# Refining a minibinder against a Marispirochaeta glutaredoxin domain

The surface that this binder covered, on a glutaredoxin domain-containing protein from Marispirochaeta, ran from a loop bearing a phenylalanine, past a helical stretch rich in charged residues, to a loop carrying a tyrosine. All structures and outcomes here were computed, with each effect judged from a predicted interface rather than measured.

Target sequence: MKADYTKPEGGLETPELTLYGLSFCDHCREAKELLESMGLSFRYLQVDRLPKKEIVRIKRKIEPAGGKSIVYPVLKTDNDFLYGFDQTIWQQKLRQAAEVR

Starting binder, 85 residues: GPEGEYDMFIVQLNAKMSRASARRLLRRMARAAKRLGVKRVEVQRSPHFRLSDAELRRDLFEIMREVGLDPSVFEIEFPEAALAR

The two are predicted to dock like this:
Amino acid sequence: MKADYTKPEGGLETPELTLYGLSFCDHCREAKELLESMGLSFRYLQVDRLPKKEIVRIKRKIEPAGGKSIVYPVLKTDNDFLYGFDQTIWQQKLRQAAEVR
Amino acid sequence: GPEGEYDMFIVQLNAKMSRASARRLLRRMARAAKRLGVKRVEVQRSPHFRLSDAELRRDLFEIMREVGLDPSVFEIEFPEAALAR
Repeated sequence: MKADYTKPEGGLETPELTLYGLSFCDHCREAKELLESMGLSFRYLQVDRLPKKEIVRIKRKIEPAGGKSIVYPVLKTDNDFLYGFDQTIWQQKLRQAAEVR
Repeated sequence: GPEGEYDMFIVQLNAKMSRASARRLLRRMARAAKRLGVKRVEVQRSPHFRLSDAELRRDLFEIMREVGLDPSVFEIEFPEAALAR
């Protein structure tokens, strides 16, 4: 696993974003492309590239309430999880986060 | 696997995927599994995905034979369809 984002000390206040994807997931590519097109900084983690012990740990961290299956991709913002890519919803949520006053 | 970086693959199939698109994704996965020695896959579906577990298993077995994998030594799991959005 390779982190492709580190927040600089003293940098501008932006939401810290983590995109959880899979090696075989078409919507994961679309989500990654959206974040890049909006100029956002984010960490991208391909969950199934982790050792099995870490896969279990990450799934527990990001799973929805009630033990439901995870719908990839998952976007973690500062205060919320989005499950399953929807360009309109994700754009609206990310614009709101980027307009912190 | 032998390089120590891949214990399994997880494949997400979404409701809007056609059968042809799902098969293309599964074929990409099968080729990678052969190349990297991965023998375990989890196939996740959104709750409105149109193919049953039996249909997906049949398609995946056909694809595995196409790429030269032996389905009998491959562990395939179909977790319940996700209900979250």

Each mutant was built on the current lead, the best design up to that point, and compared with it. Residues belong to the binder unless assigned to the target.

## The first strand and surrounding loops

The first mutant had valine in place of Ile10, a strand residue that lay against target Leu22 and Asp48 and made a backbone hydrogen bond to the latter. It scored far below the starting design. No reliable binding arrangement emerged, suggesting that valine, one carbon smaller, filled this site too poorly.

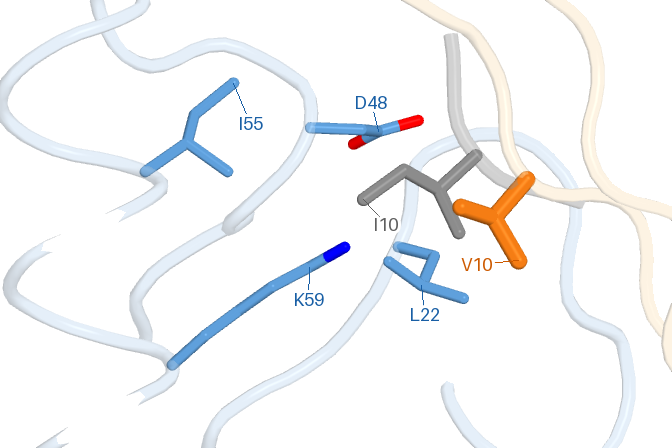
Valine in place of Ile10 near target Leu22 and Asp48, with the old side chain gray, the new one orange and target residues blue. Here and below, any dashes link polar atoms that lie close in one sampled model; a bond that most other predictions lack is treated as absent in the text.

Next came alanine in place of Pro47, a loop residue with no lasting hold on the target. This mutant came out ahead in the prediction and became the current lead. Ala47 made no contact either, but the binder shifted: Phe9 reached target Ser23, while Gln12 and Asn14 lost hydrogen bonds to target Phe24 and His27. These contacts do not explain the gain.

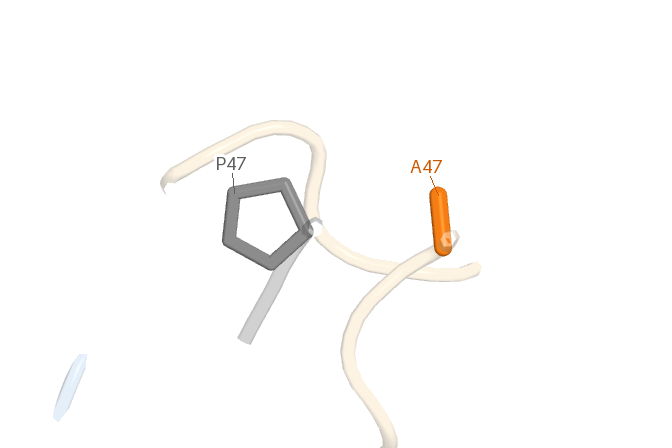
Alanine in place of Pro47.

One mutant combined leucine in place of Phe9, which touched target Ser23, Phe24 and Arg49, with leucine in place of helical Arg28, which leaned on target Phe24. It scored level with the current lead and was not kept. The binder docked differently, with Leu9 against target Arg43 and Leu28 free, so the tie said little about leucine at the original site.

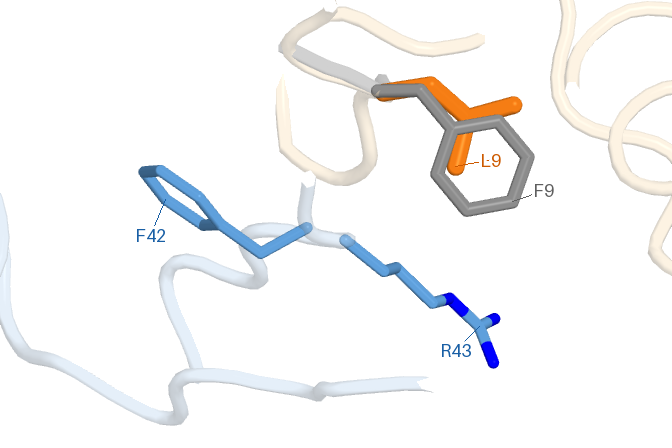
Leucine in place of Phe9 near target Phe42 and Arg43, with the old binder overlaid on the new pose.

Glycine in place of Ala82 removed a loop methyl group from a residue that only grazed target Ser69. The prediction hardly moved, and alanine stayed. Gly82 lost that touch; elsewhere, Arg28 gained a salt bridge to target Asp26 and Tyr6 lost its hydrogen bond to target Arg49. The methyl apparently contributed little.

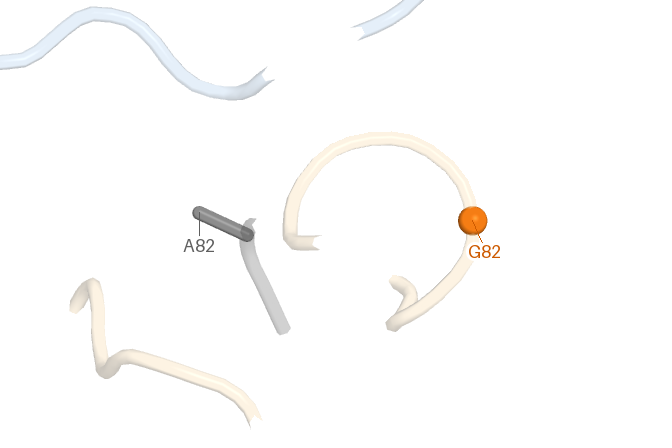
Glycine in place of Ala82, with the old binder overlaid on the new pose.

Another mutant carried glutamine in place of Tyr6, a loop residue that rested against target Arg49 and hydrogen-bonded to it. It fell behind in the prediction. Gln6 kept the touch without the bond, and neighboring Asp7 let go of target Lys52. An aromatic ring can lie flat against arginine, which may have steadied this loop.

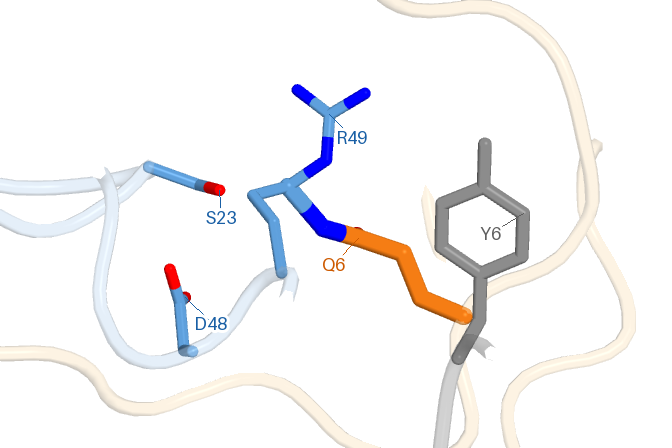
Glutamine in place of Tyr6 near target Asp48 and Arg49.

Leucine in place of Ile10, the residue against target Leu22 and Asp48, was paired with glutamine in place of Leu36, a helix residue without stable target contact. The pair scored below the current lead. Leu10 kept target Leu22 and the backbone bond but no longer nestled against target Asp48. Gln36 bonded to target Arg49, which Tyr6 released. Either altered branching or competition for the arginine could have been responsible.

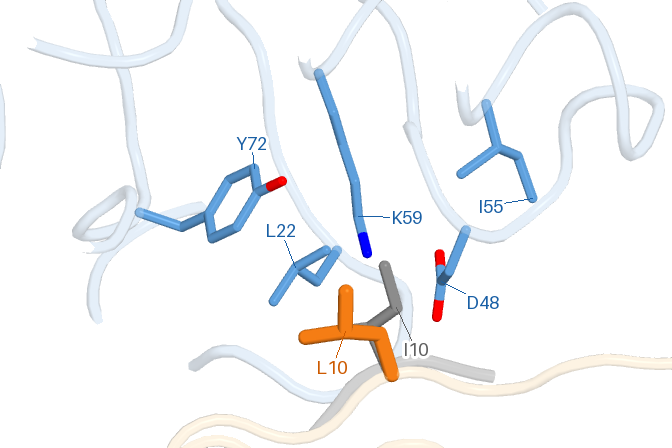
Leucine in place of Ile10 near target Leu22 and Asp48.

## The charged patch and its neighbors

Valine in place of Asp7 came together with lysine in place of Glu42. The loop aspartate had hydrogen-bonded to the backbone of target Lys52, and the glutamate, on the second strand, had formed a salt bridge with target Lys59. The mutant came out far behind, with no dependable docking predicted. Valine's side chain cannot hydrogen-bond and lysine would repel lysine, so both changes were suspect.

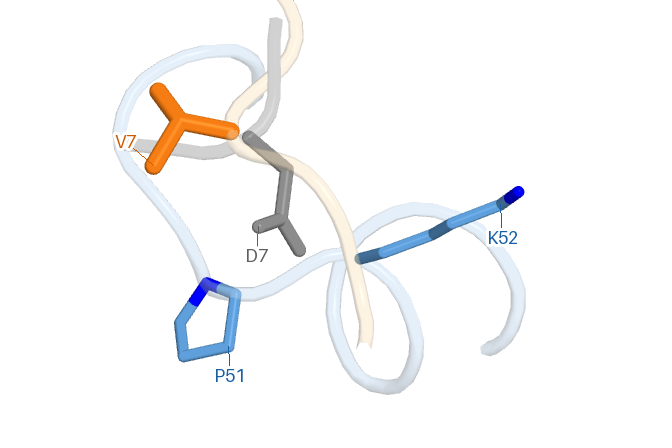
Valine in place of Asp7 near target Pro51 and Lys52, with the mutant overlaid on the earlier pose.

Methionine in place of Phe9 exchanged the ring touching target Ser23, Phe24 and Arg49 for a flexible chain. The result was far below the current lead. Met9 reached only target Phe24, and Ile10 lost its backbone bond to target Asp48. In this orientation, the ring probably helped position the strand.

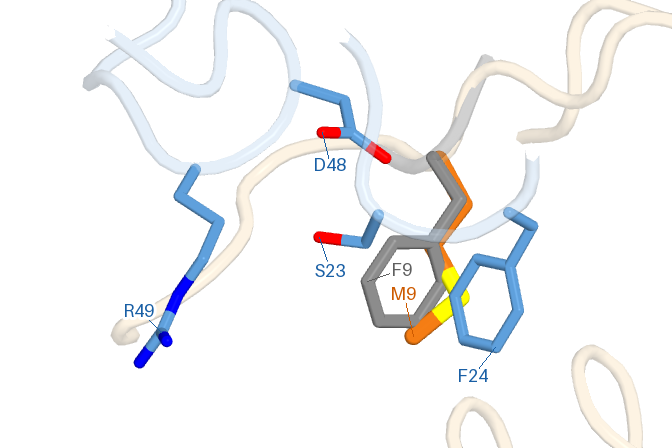
Methionine in place of Phe9 near target Ser23, Phe24 and Arg49.

Glutamate in place of Gly4 added a side chain at a loop position with no regular target contact. This mutant trailed by a wide margin in the prediction. Glu4 found no partner, while Tyr6 and Asp7 lost their hydrogen bonds to target Arg49 and Lys52. Glycine may have allowed a backbone shape that positioned both.

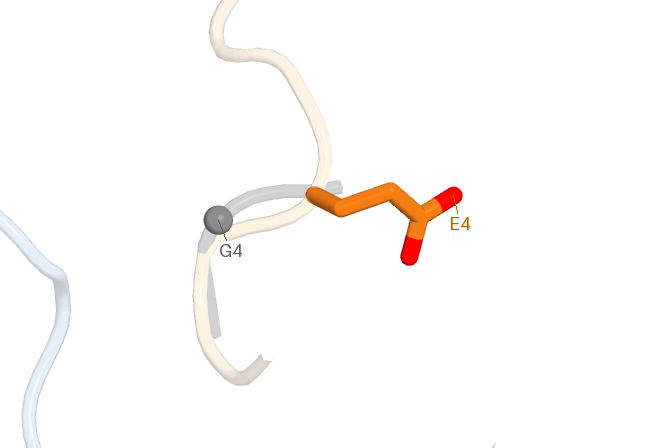
Glutamate in place of Gly4.

Histidine in place of Phe9 offered a smaller, polar ring to the same target trio of Ser23, Phe24 and Arg49. It scored far below the current lead. The complex could not be modelled with confidence, implying that this site needed size or hydrophobicity as well as a ring.

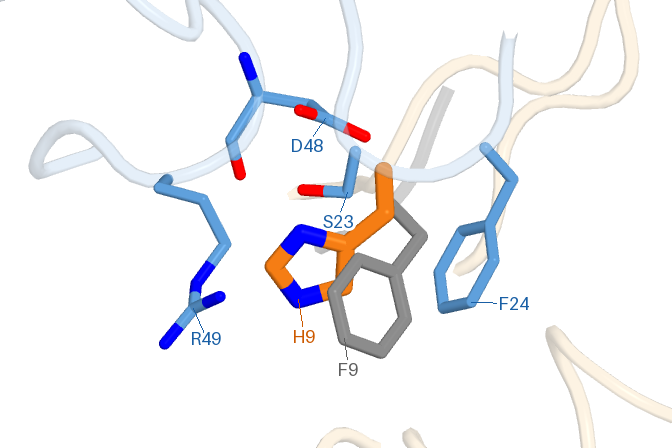
Histidine in place of Phe9 near target Ser23, Phe24 and Arg49, with the mutant overlaid on the earlier pose.

## Around the target's tyrosine loop

Asparagine in place of Gln44 shortened a second-strand side chain that hydrogen-bonded to the backbone of target Ile70. The mutant scored above the current lead and replaced it. Asn44 merely brushed target Ile70 and Tyr72, but the binder shifted: Tyr6 met target Asp48, Asp7 met target Pro51, and Gln12 regained its backbone bond with target Phe24. Giving up one bond may have let the rest settle better.

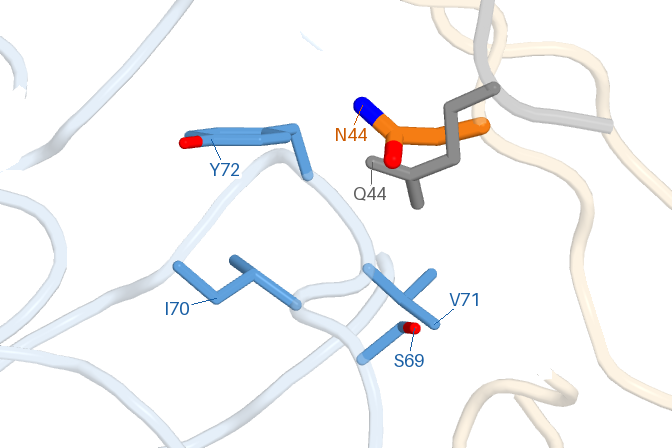
Asparagine in place of Gln44 near target Ile70 and Tyr72.

Two loop changes followed: aspartate in place of Ser46, which skimmed target Val71, and proline in place of Glu80, which skimmed target Ser69. Together they came out ahead, and both were carried forward. Asp46 made no persistent contact, Pro80 formed a backbone hydrogen bond to target Ser69, and Arg85 paired its backbone with that of target Tyr83. Proline may have stiffened the tail, although neither change was tested alone.

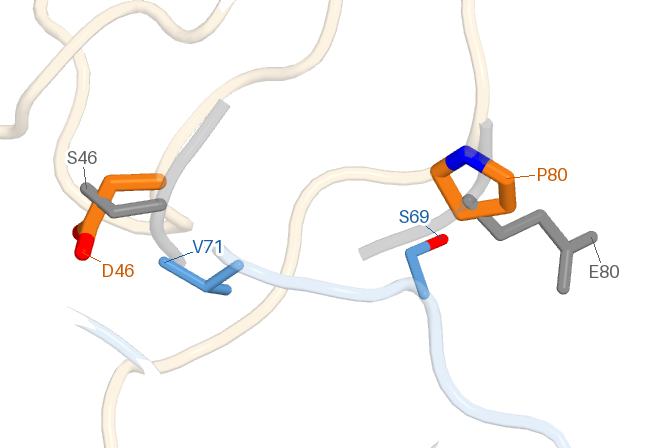
Proline in place of Glu80 and aspartate in place of Ser46, with target Ser69 and Val71.

Valine in place of Ile10, still against target Leu22 and Asp48, returned alongside arginine in place of Met29, a helix residue touching target Phe24. The mutant scored far below the current lead, and its placement on the target was uncertain. Valine alone had done the same earlier, so the effect of a charge at position 29 remained unknown.

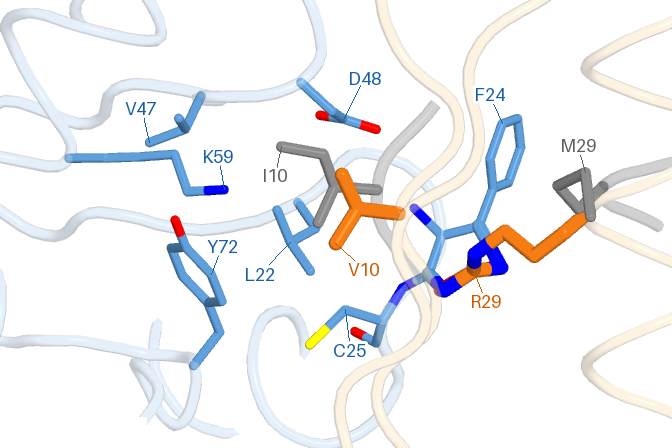
Valine in place of Ile10 and arginine in place of Met29, with target Leu22, Phe24 and Asp48.

Tryptophan in place of Gln12 enlarged a strand residue that touched target Cys25, Val71 and Tyr72 and hydrogen-bonded to the backbones of target Phe24 and Tyr72. The prediction put it behind. The binder moved, taking Trp12 to target Glu36, Gly39, Leu40 and Ser41. The bulky ring probably could not fit where the slim amide had sat.

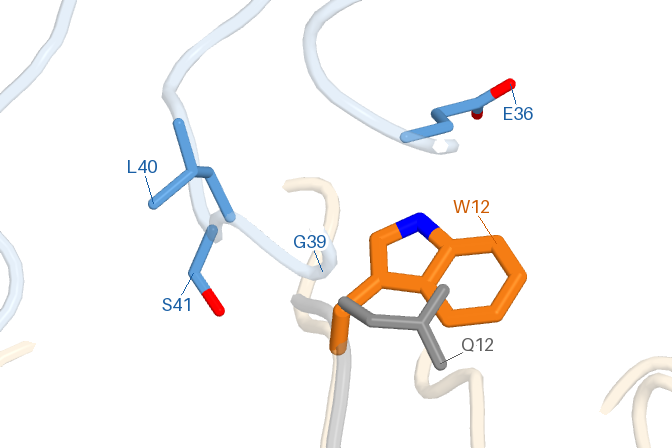
Tryptophan in place of Gln12 near target Glu36, Gly39, Leu40 and Ser41, with the old binder overlaid on the new pose.

## The binder's ends, second strand and helix

Valine in place of Arg85 altered the terminal residue, which lay against target Tyr83 and shared a backbone hydrogen bond with it. The two designs scored alike, so arginine remained. Val85 preserved both interactions, as expected if the backbone mattered more than the charge.

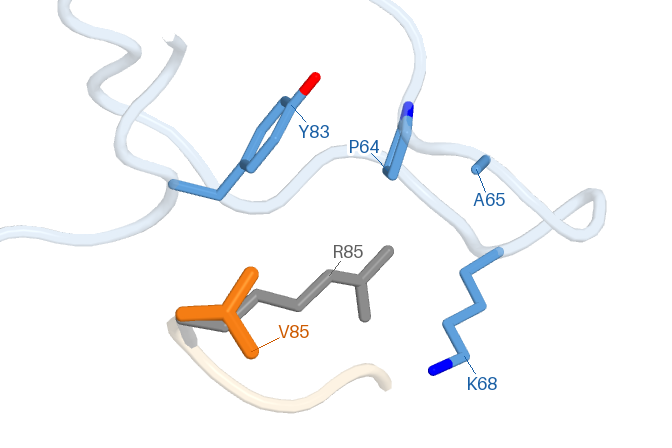
Valine in place of Arg85 near target Tyr83.

Arginine in place of Glu42 reversed the charge of the residue salt-bridged to target Lys59, with no accompanying change. This mutant came out far behind. Arg42 had no stable partner and the binder adopted another orientation. Together with the earlier lysine mutant, this suggested that a positive charge here was poorly tolerated.

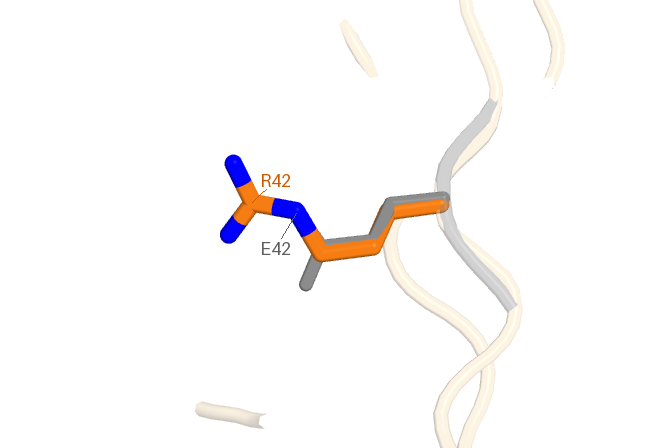
Arginine in place of Glu42, with the old binder overlaid on the new pose.

Leucine in place of Ala32 added bulk to a helix position touching target Phe24. It finished even with the current lead and was not adopted. Leu32 touched the same ring, which was already well surrounded and perhaps had little surface left to bury.

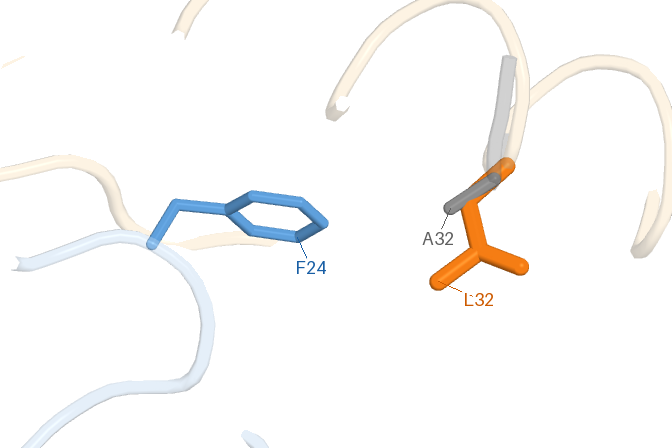
Leucine in place of Ala32 beside target Phe24.

Glutamine in place of Glu5 neutralized a loop residue in glancing contact with target Arg49. The prediction was essentially unchanged, and glutamate stayed. Gln5 remained just as peripheral, suggesting that the charge added little, although Asn14 lost its hydrogen bond to target His27.

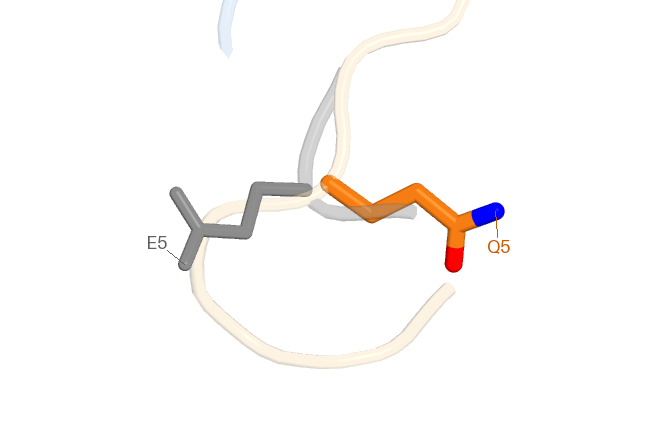
Glutamine in place of Glu5.

## The interface as a whole

The best design carried asparagine in place of Gln44, aspartate in place of Ser46, alanine in place of Pro47 and proline in place of Glu80. It scored far above the start, with a confidently predicted interface.

Final binder: GPEGEYDMFIVQLNAKMSRASARRLLRRMARAAKRLGVKRVEVNRDAHFRLSDAELRRDLFEIMREVGLDPSVFEIEFPPAALAR

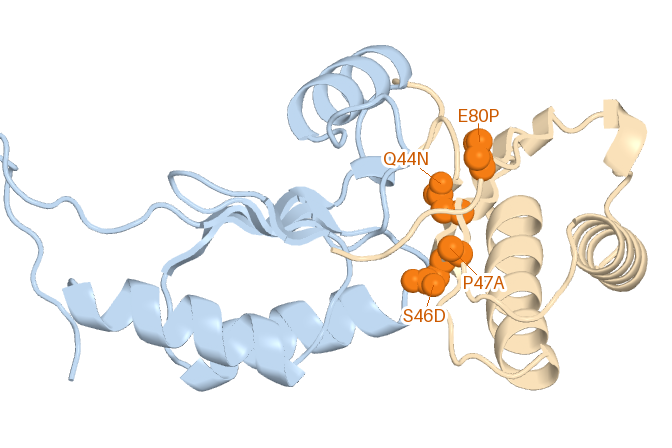
The final complex, with the target pale blue, the binder pale orange and side chains differing from the start as orange spheres.

The predictions favored a first strand with phenylalanine at 9 against target Phe24, isoleucine at 10 against target Leu22 and Asp48, and a slim glutamine at 12 bonding to the target backbone. Val11, Leu25, Arg28, Met29 and Ala32 completed the largely nonpolar surroundings of target Phe24. Along the charged patch, the favored arrangement had tyrosine at 6 against target Arg49, Asp7 beside target Lys52 and an acidic residue at 42 facing target Lys59.

The predicted gains came from the periphery: a shorter amide at 44, alanine at 47, and Asp46 with Pro80, which accompanied new backbone bonds from the tail. Positions 5, 32, 82 and 85 tolerated the changes tried. The predictions argued against shrinking Ile10, putting methionine or histidine at 9, adding bulk at 12, making 42 positive, or disturbing the opening loop with glutamate at 4 or glutamine at 6.